# A nanobody against a CENP-V/GFA domain protein

The target is a CENP-V/GFA domain-containing protein from a Rhodospirillaceae bacterium.

Target sequence: MTDSRTGRCQCKAVDYEFTGLPRTVHACHCSECQKRSGSAFGLTMVVGKDSFVLNGKLTTYVRVSDSGQRVTAYFCPMCGSPIYGELERFPDIVAIRPGTLDDTSWFKPERHIWTSSAQNWFEFPEGCEGLPKGRW

Starting nanobody, numbered sequentially: EVQLQESGGGLVQAGGSLRLSCAASGSIYSHGSMGWYRQAPGKQREVVAVIYAPDYTLYVDSVKGRFTISRDNAKNTVYLQMNSLKPEDTAVYYCNVASYYDPFDFEWGKGTLVTVSS

Modelled complex:
């Protein structure tokens, strides 16, 4: 009711809502996130799975992370917008691509991970924590 | 491994105040987001407030203006100052922290009971 956020894919065939607040928001500079986003890094907003409701048909891509767990990306089959992901070892959360939110003015990443793979022209915000590598 | 210990719960009259503390200990301390959640009897656990950075906090509407989340990184402790308490704030309050190395890995505290009598 209150404290809900909505999002959708570019073609609007898929939409979602989550309630409450994200647990974390981060920028991942690893090569997989660069490829999946088609950008210099991927933004990820972590919310509780119980707070997240999605309508519409998604397709998936499954990969095995460096730590050996299955990571599933969900995206719109019509327009290709990446919507969210799930990690096998962390079944109580979903990882939203927050660029798909209807209002993108209220969040920012609190940290950057895999900064050793960051594009060499990228300048990290002053005072922002950076982690050369992550674990997942 | 991170261990979390909440304290500061108790019984308080409506309109009163409590300050919850959650001390983090263990082999790795996360400087990522830290948050307070609550679960009332028969209800799902819900987020109350999250501190993402020293100057970046968010609150759910039901507590905005009444509750303040803060943290002391030197003590590895997150606080929740709860003012103008209402009976509907009665719940077990849990803290939650993100791992420093894995932003998907969260540790929950054991909870502290807050009871607000009318």
């Amino acid at each position: 009711m209150t404290d809900s956020r909505t999002g959708r894919c570019q073609c609007k065939a898929v939409d979602y809502e989550f309630t409450g607040l994200p647990r974390t928001v981060h920028a991942c500079h690893c090569s997989e996130c660069q490829k999946r986003s088609g950008s210099a890094f991927g933004l990820t907003m972590v919310v509780g799975k119980d707070s997240f409701v999605l309508n519409g048909k998604l397709t998936t891509y499954v990969r095995v992370s460096d730590s050996g767990q299955r990571v599933t990306a969900y995206f719109c089959p019509m327009c290709g917008s990446p919507i969210y992901g799930e990690l096998e070892r962390f079944p109580d959360i979903v990882a939203i691509r927050p660029g798909t939110l209807d209002d993108t003015s209220w969040f920012k990443p609190e940290r950057h991970i895999w900064t050793s793979s960051a594009q060499n022209w990228f300048e990290f915000p002053e005072g922002c924590e950076g982690l050369p590598k992550g674990r997942w | 491994e991170v261990q979390l210990q909440e304290s500061g719960g108790g019984l308080v009259q409506a309109g009163g105040s409590l300050r919850l503390s959650c001390a983090a200990s263990g082999s790795i301390y996360s400087h990522g987001s830290m948050g307070w959640y609550r679960q009332a009897p028969g209800k799902q656990r819900e987020v109350v407030a999250v501190i993402y950075a020293p100057d970046y906090t968010l609150y759910v509407d039901s507590v905005k203006g009444r509750f303040t989340i803060s943290r002391d990184n030197a003590k590895n402790t997150v606080y929740l100052q709860m003012n103008s308490l209402k009976p509907e704030d009665t719940a077990v309050y849990y803290c939650n922290v993100a791992s420093y190395y894995d932003p998907f890995d969260f540790e929950w505290g054991k909870g502290t009971l807050v009871t607000v009598s009318s």

Every structure and every effect on binding described here is a computational prediction, not a measurement.

## The tip of CDR3

The first mutant combines Tyr56→Pro, Leu58→Phe and Phe104→Val in the binder. In the parent, the best design so far, Tyr56 hydrogen-bonds to the backbone of target Trp106 and Lys108, and Leu58 touches target Leu21 and Trp106. Phe104 fills a largely hydrophobic pocket of target His26, Thr44, Val46, Leu87, Phe90, Ile93 and Trp136. The combination is predicted to be very harmful. No reliable pose emerges, though losing two aromatic anchors at once is a plausible cause.

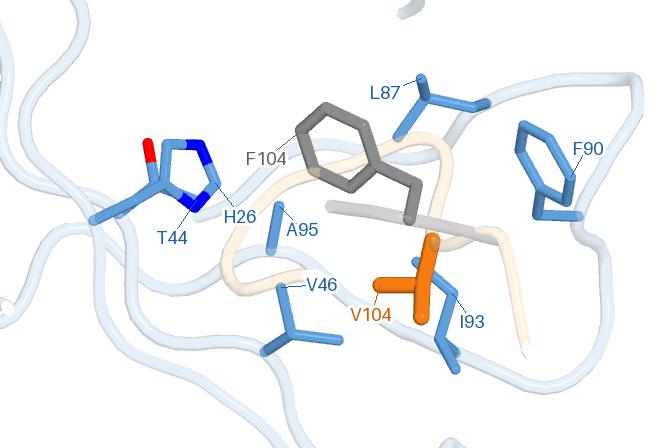
Phe104→Val overlaid on the parent's pose near target Val46, Leu87 and Phe90, with the old side chain gray, the new orange and the target blue. In every panel, a dashed line is a polar contact in that particular model; the text follows the consensus of the predictions, so the two can differ.

Pro103→Asp and Phe104→Ser replace both the pocket residue and the proline resting on target His26 and Trp136. The pair is computed to be strongly unfavorable. The binding mode becomes uncertain, perhaps because small polar groups suit this greasy surface poorly.

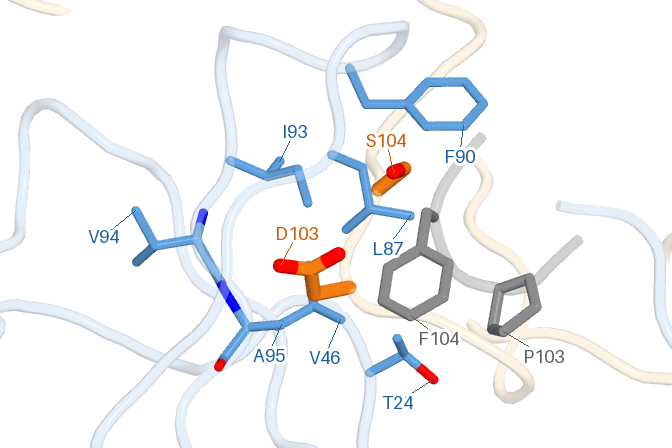
Pro103→Asp and Phe104→Ser overlaid on the parent's pose near target Thr24, Val46 and Phe90.

Pro103→Tyr with Phe104→Ile keeps bulky side chains at the same contacts. This too is predicted to be very harmful. Tyr103 retains only target His26, and Ile104 reaches just Phe90 and Ile93, suggesting that a branched chain cannot replace a flat ring.

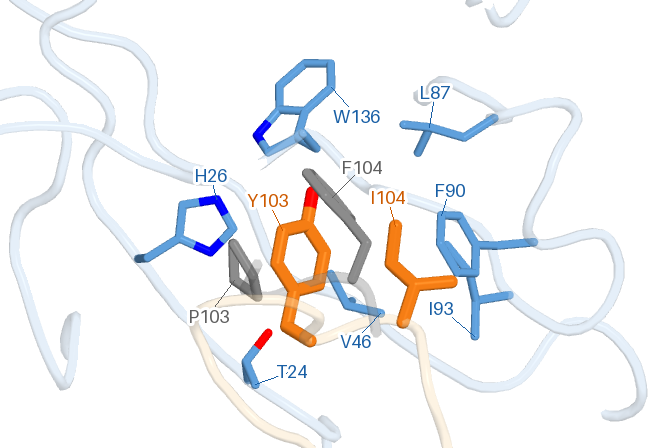
Phe104→Ile and Pro103→Tyr beside target His26, Phe90 and Ile93.

Tyr52→Phe, Leu58→Ile and Phe104→Leu alter the pocket residue and two CDR2 contacts. Tyr52 normally hydrogen-bonds to the backbone of target Pro22 and packs against Pro22, Thr24 and Glu110. Conservative as they look, the mutations are computed to be highly unfavorable. Without a dependable pose, the loss of the hydroxyl cannot be separated from the changes in shape.

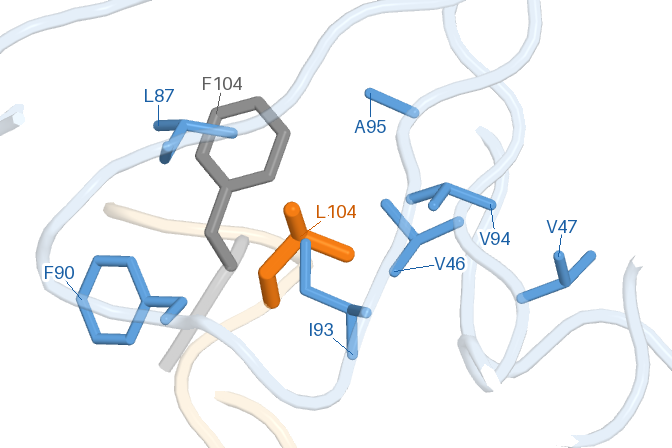
Phe104→Leu overlaid on the parent's pose among target Val46, Leu87 and Ile93.

## The flanks of CDR3

Ala98→Asn and Asp105→Tyr change a residue that grazes target Arg111 and one that lies against target Phe90. The pair is predicted to be helpful and becomes the parent. Asn98 touches target Thr24 and hydrogen-bonds to Arg111, while Tyr105 offers Phe90 a ring in place of a charge. Either could explain the gain.

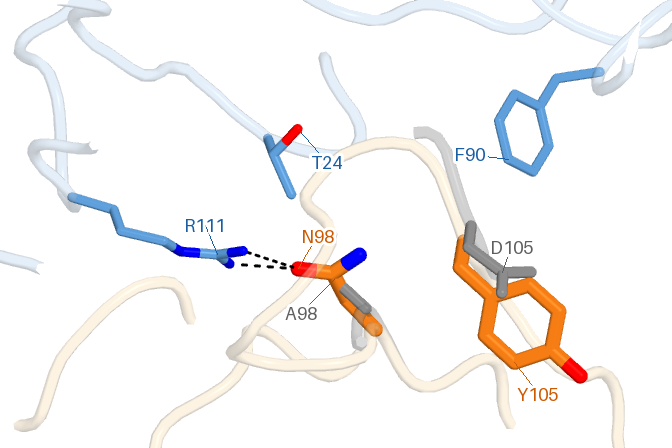
Ala98→Asn and Asp105→Tyr with target Thr24, Phe90 and Arg111.

## CDR1 and CDR2

His31→Ile and Ala53→Leu replace residues with no lasting target contact. The result is computed to be favorable, and both are carried forward. Ile31 still makes no steady contact, but Leu53 gains a backbone hydrogen bond to target Glu110, while binder Tyr56 loses its bond to target Lys108. Because the new bond involves the main chain, any benefit may come from loop positioning.

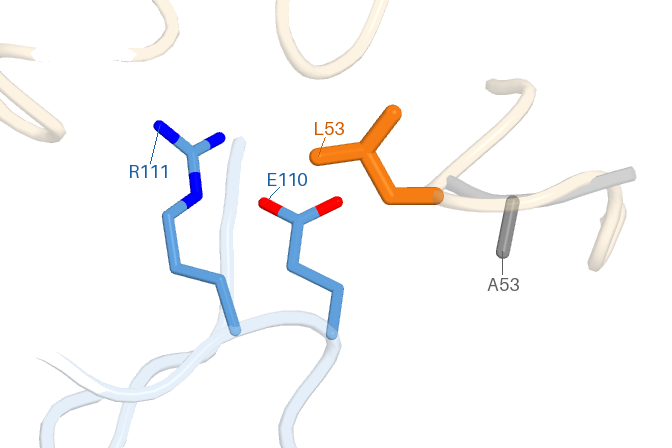
Ala53→Leu beside target Glu110 and Arg111.

Tyr52→Gly removes the ring lying on target Pro22, Thr24 and Glu110, and accompanies Tyr59→Phe at a site that brushes target Asp3 and Leu21. This mutant is predicted to be very harmful. Gly52 scarcely reaches Glu110, Phe59 only skims Leu21, and binder Ser33, Val50 and Leu53 all lose contacts. The tyrosine at 52 probably supports its neighbors as well as touching the target.

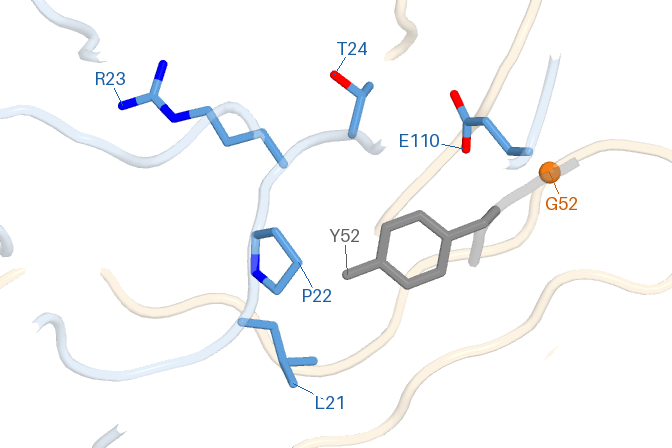
Tyr52→Gly near target Pro22, Thr24 and Glu110.

Tyr52→Arg and Leu53→Lys put positive charges on two residues that contact target Glu110. The substitutions are computed to be strongly unfavorable. No convincing pose remains, so any attraction to the glutamate apparently fails to replace the tyrosine's fit. Nearby target Arg111 might also repel them.

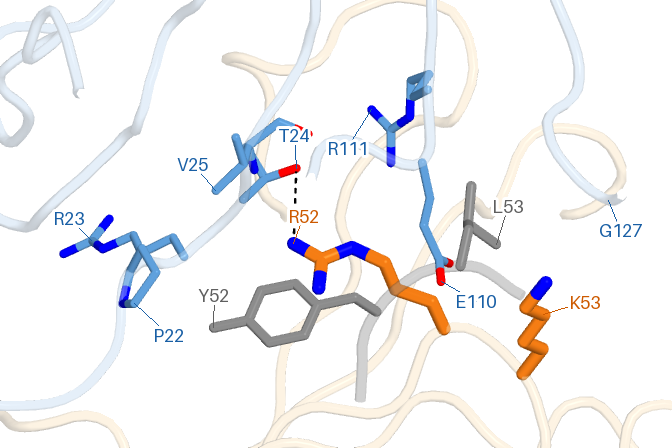
Tyr52→Arg and Leu53→Lys overlaid on the parent's pose near target Pro22, Glu110 and Arg111.

## CDR3 and its neighboring loops

Val50→Ala shortens a contact with target Leu21, while Asn98→Tyr replaces the amide bonded to target Arg111. Together they are predicted to be harmful. Ala50 hardly reaches Leu21. Tyr98 hydrogen-bonds to target Arg23 instead and covers Thr24 and Val46, while binder Phe106 loses Arg23 and Thr24. The new ring may simply displace a useful one.

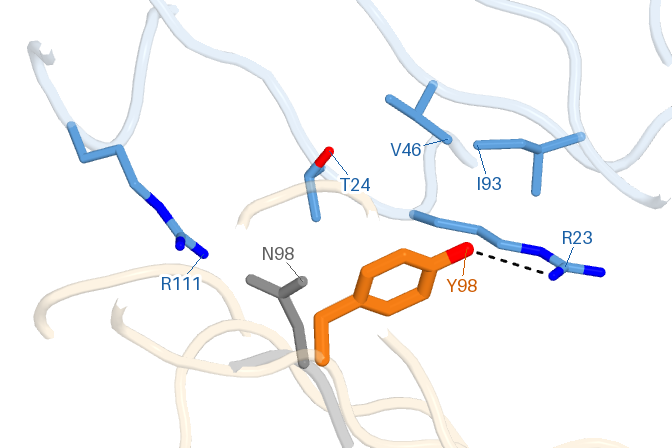
Asn98→Tyr among target Arg23, Thr24, Val46 and Arg111.

Asp102→Trp enlarges a residue only loosely touching target Arg89, Phe90, Arg111 and Trp136. Its partner, Pro103→Val, replaces a proline that packs on target His26 and Trp136 and now also bonds to Thr24 through its backbone. The mutant is computed to be unfavorable. Trp102 gains packing on target Arg89, Phe90 and Arg135, but Val103 moves to Ile113 and Gly134, and binder Ser99 and Tyr100 lose their backbone bonds to target Arg111. The loop seems to slip out of register.

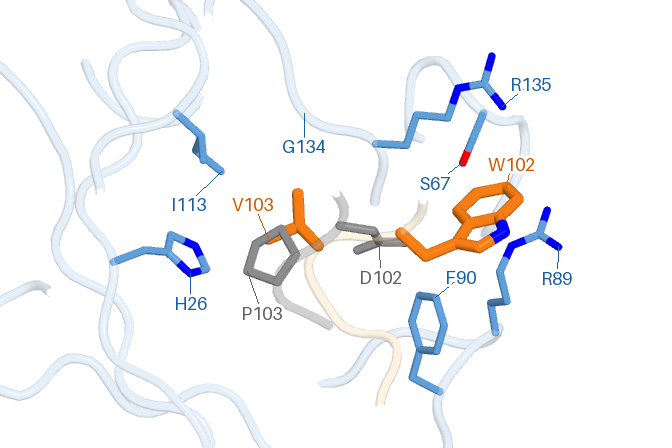
Pro103→Val and Asp102→Trp near target Phe90, Ile113 and Arg135.

Asp102→Asn neutralizes that loosely held acid, and Tyr105→Leu exchanges the ring on target Phe90. The pair is predicted to be harmless but no better, so the parent stays. Asn102 settles against target Trp136 and Leu105 keeps Phe90, suggesting that position 105 does not require a ring.

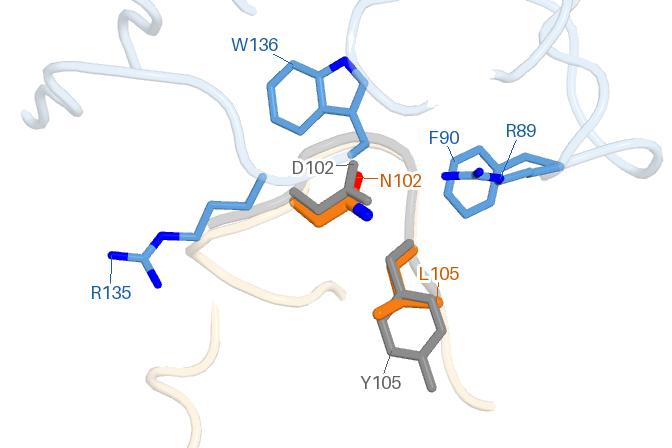
Asp102→Asn and Tyr105→Leu near target Phe90 and Trp136.

Asp102→Leu and Phe104→Ile make both the peripheral site and the pocket residue aliphatic. The effect is computed to be highly unfavorable. Each packs only on target Phe90, and the bonds from binder Asn98 to target Arg111 and from binder Pro103 to target Thr24 disappear. Isoleucine again appears unable to seat the loop.

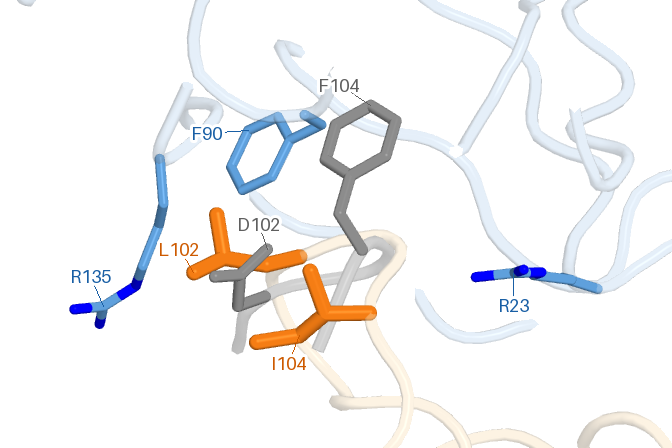
Phe104→Ile and Asp102→Leu near target Arg23, Phe90 and Arg135, with the parent overlaid on the new pose.

Ser33→Ala, Tyr101→Arg and Phe104→His replace, respectively, a hydroxyl bonded to the backbone of target Arg23, a ring on target Leu131 and the pocket residue. The trio is predicted to be harmful. Ala33 bonds through its backbone to target Glu110, Arg101 lies against target Arg135, and CDR3 loses its backbone bonds to target Arg111. His104 keeps part of the pocket but misses Thr44 and Val46, so a smaller, polar ring may be only a partial substitute.

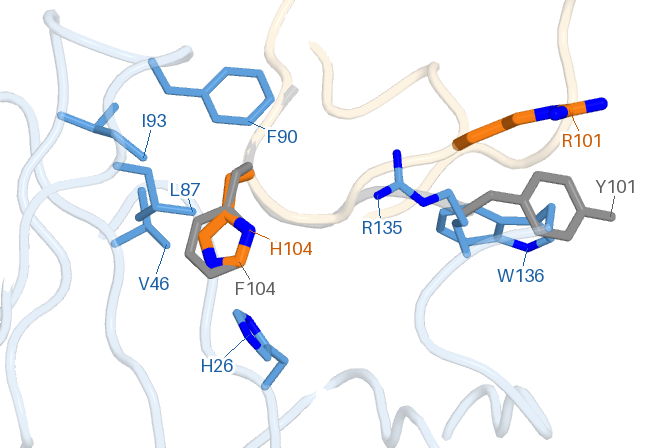
Phe104→His and Tyr101→Arg with target His26, Leu87, Phe90 and Arg135.

Met34→Val and Pro54→Gly, at sites without steady target contacts, join Asp102→Asn at the loosely held loop position. This mutant is computed to be favorable and becomes the parent. Asn102 again meets target Trp136 and binder Phe106 reaches target Ile93, while Val34 and Gly54 form no lasting contacts. Both new contacts also appeared in the earlier, neutral Asn102 mutant, so they do not by themselves explain the gain.

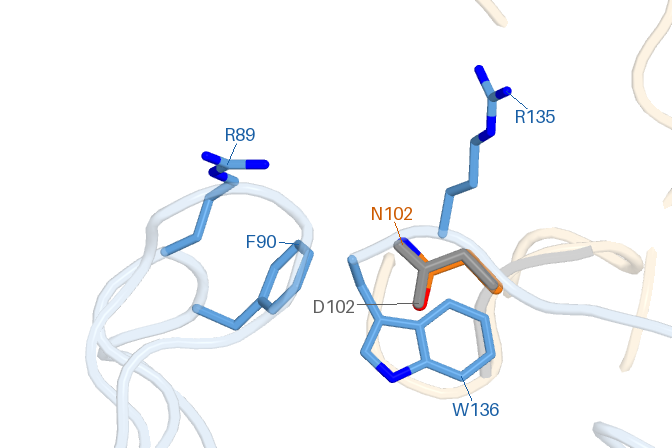
Asp102→Asn near target Arg89, Phe90 and Trp136.

Tyr29→Ser changes a residue without a regular target partner, and Phe104→Tyr adds a hydroxyl to the pocket ring. They are predicted to be harmless, with no advantage over the parent, which is kept. Ser29 makes no steady contact. Tyr104 hydrogen-bonds to target His26 and retains most of the pocket, perhaps offsetting its loss of Thr44 and Ile93.

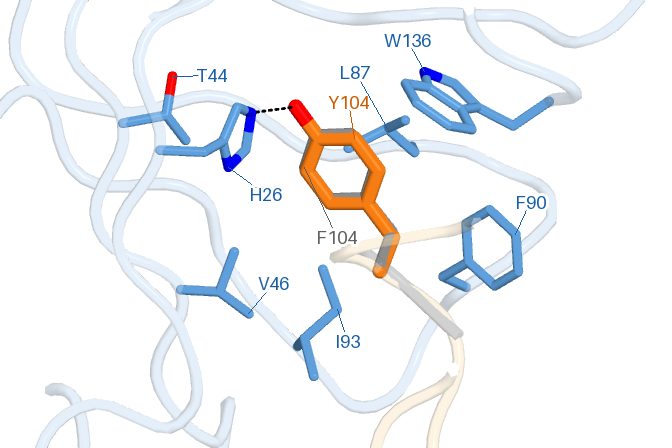
Phe104→Tyr among target His26, Val46, Leu87 and Trp136.

The same Phe104→Tyr is paired with Asn98→Thr, at the residue that touches target Thr24 and bonds to Arg111. This pairing is computed to be unfavorable. Tyr104 makes the same contacts as before, whereas Thr98 keeps Thr24 but loses the hydrogen bond. That implicates position 98, although the two mutants also differ at 29.

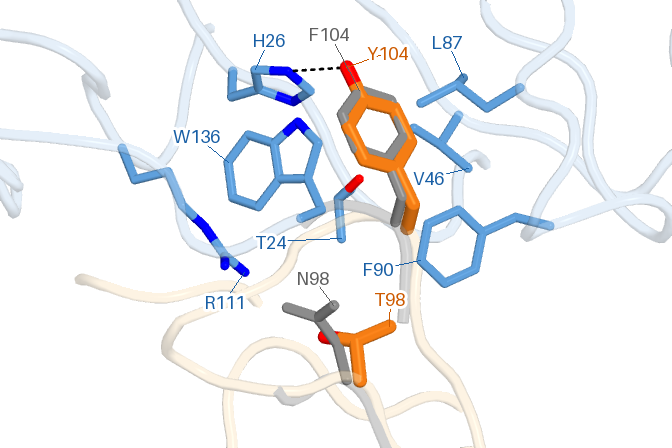
Phe104→Tyr and Asn98→Thr with target Thr24, His26 and Arg111.

Ser33→Tyr, Leu53→His and Tyr101→Phe alter the serine bonded to target Arg23, the leucine now resting on target Arg111 and Glu129, and a ring skimming target Leu131 and Trp136. The set is predicted to be harmful. Tyr33 packs against target Arg23 and Thr24 without the hydrogen bond, His53 makes only glancing contacts, and Phe101 lies on Leu131. Binder Tyr52 loses its packing on target Pro22 and Thr24, possibly crowded by the new ring at 33.

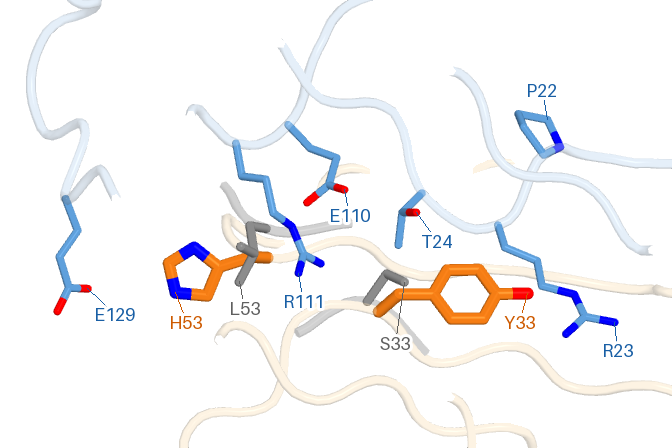
Ser33→Tyr and Leu53→His near target Arg23, Thr24, Glu110 and Glu129.

## The whole interface

The best design carries His31→Ile, Met34→Val, Ala53→Leu, Pro54→Gly, Ala98→Asn, Asp102→Asn and Asp105→Tyr. Its binding is predicted to be far better than that of the starting nanobody, with a confidently modelled interface.

Final sequence: EVQLQESGGGLVQAGGSLRLSCAASGSIYSIGSVGWYRQAPGKQREVVAVIYLGDYTLYVDSVKGRFTISRDNAKNTVYLQMNSLKPEDTAVYYCNVNSYYNPFYFEWGKGTLVTVSS

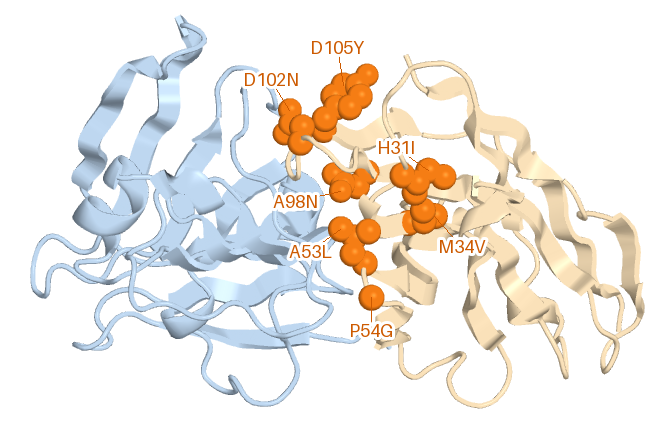
The final complex, with the target pale blue, the binder pale orange and side chains that differ from the start as orange spheres.

The predictions favor a six-membered aromatic ring, phenylalanine or tyrosine, at binder position 104, in the pocket around target His26, Val46, Leu87 and Phe90. Binder Pro103 and Phe106 flank it, and Asn98 and the backbone at 99 and 100 hold target Arg111. A second patch uses binder Tyr52 and Ser33 to bond to the backbone of target Pro22 and Arg23, with binder Val50 and Leu58 covering target Leu21 and binder Leu53 beside target Glu110. Position 102 accepts a small amide, and 105 accepts tyrosine or leucine against target Phe90.

Because every mutant combines several mutations, individual assignments remain inferences. The predictions nonetheless argue against aliphatic or small polar residues at 104, replacing Tyr52, Asn98 or Pro103, and adding bulk at 33 or 102, where fresh contacts come with the loss of established ones.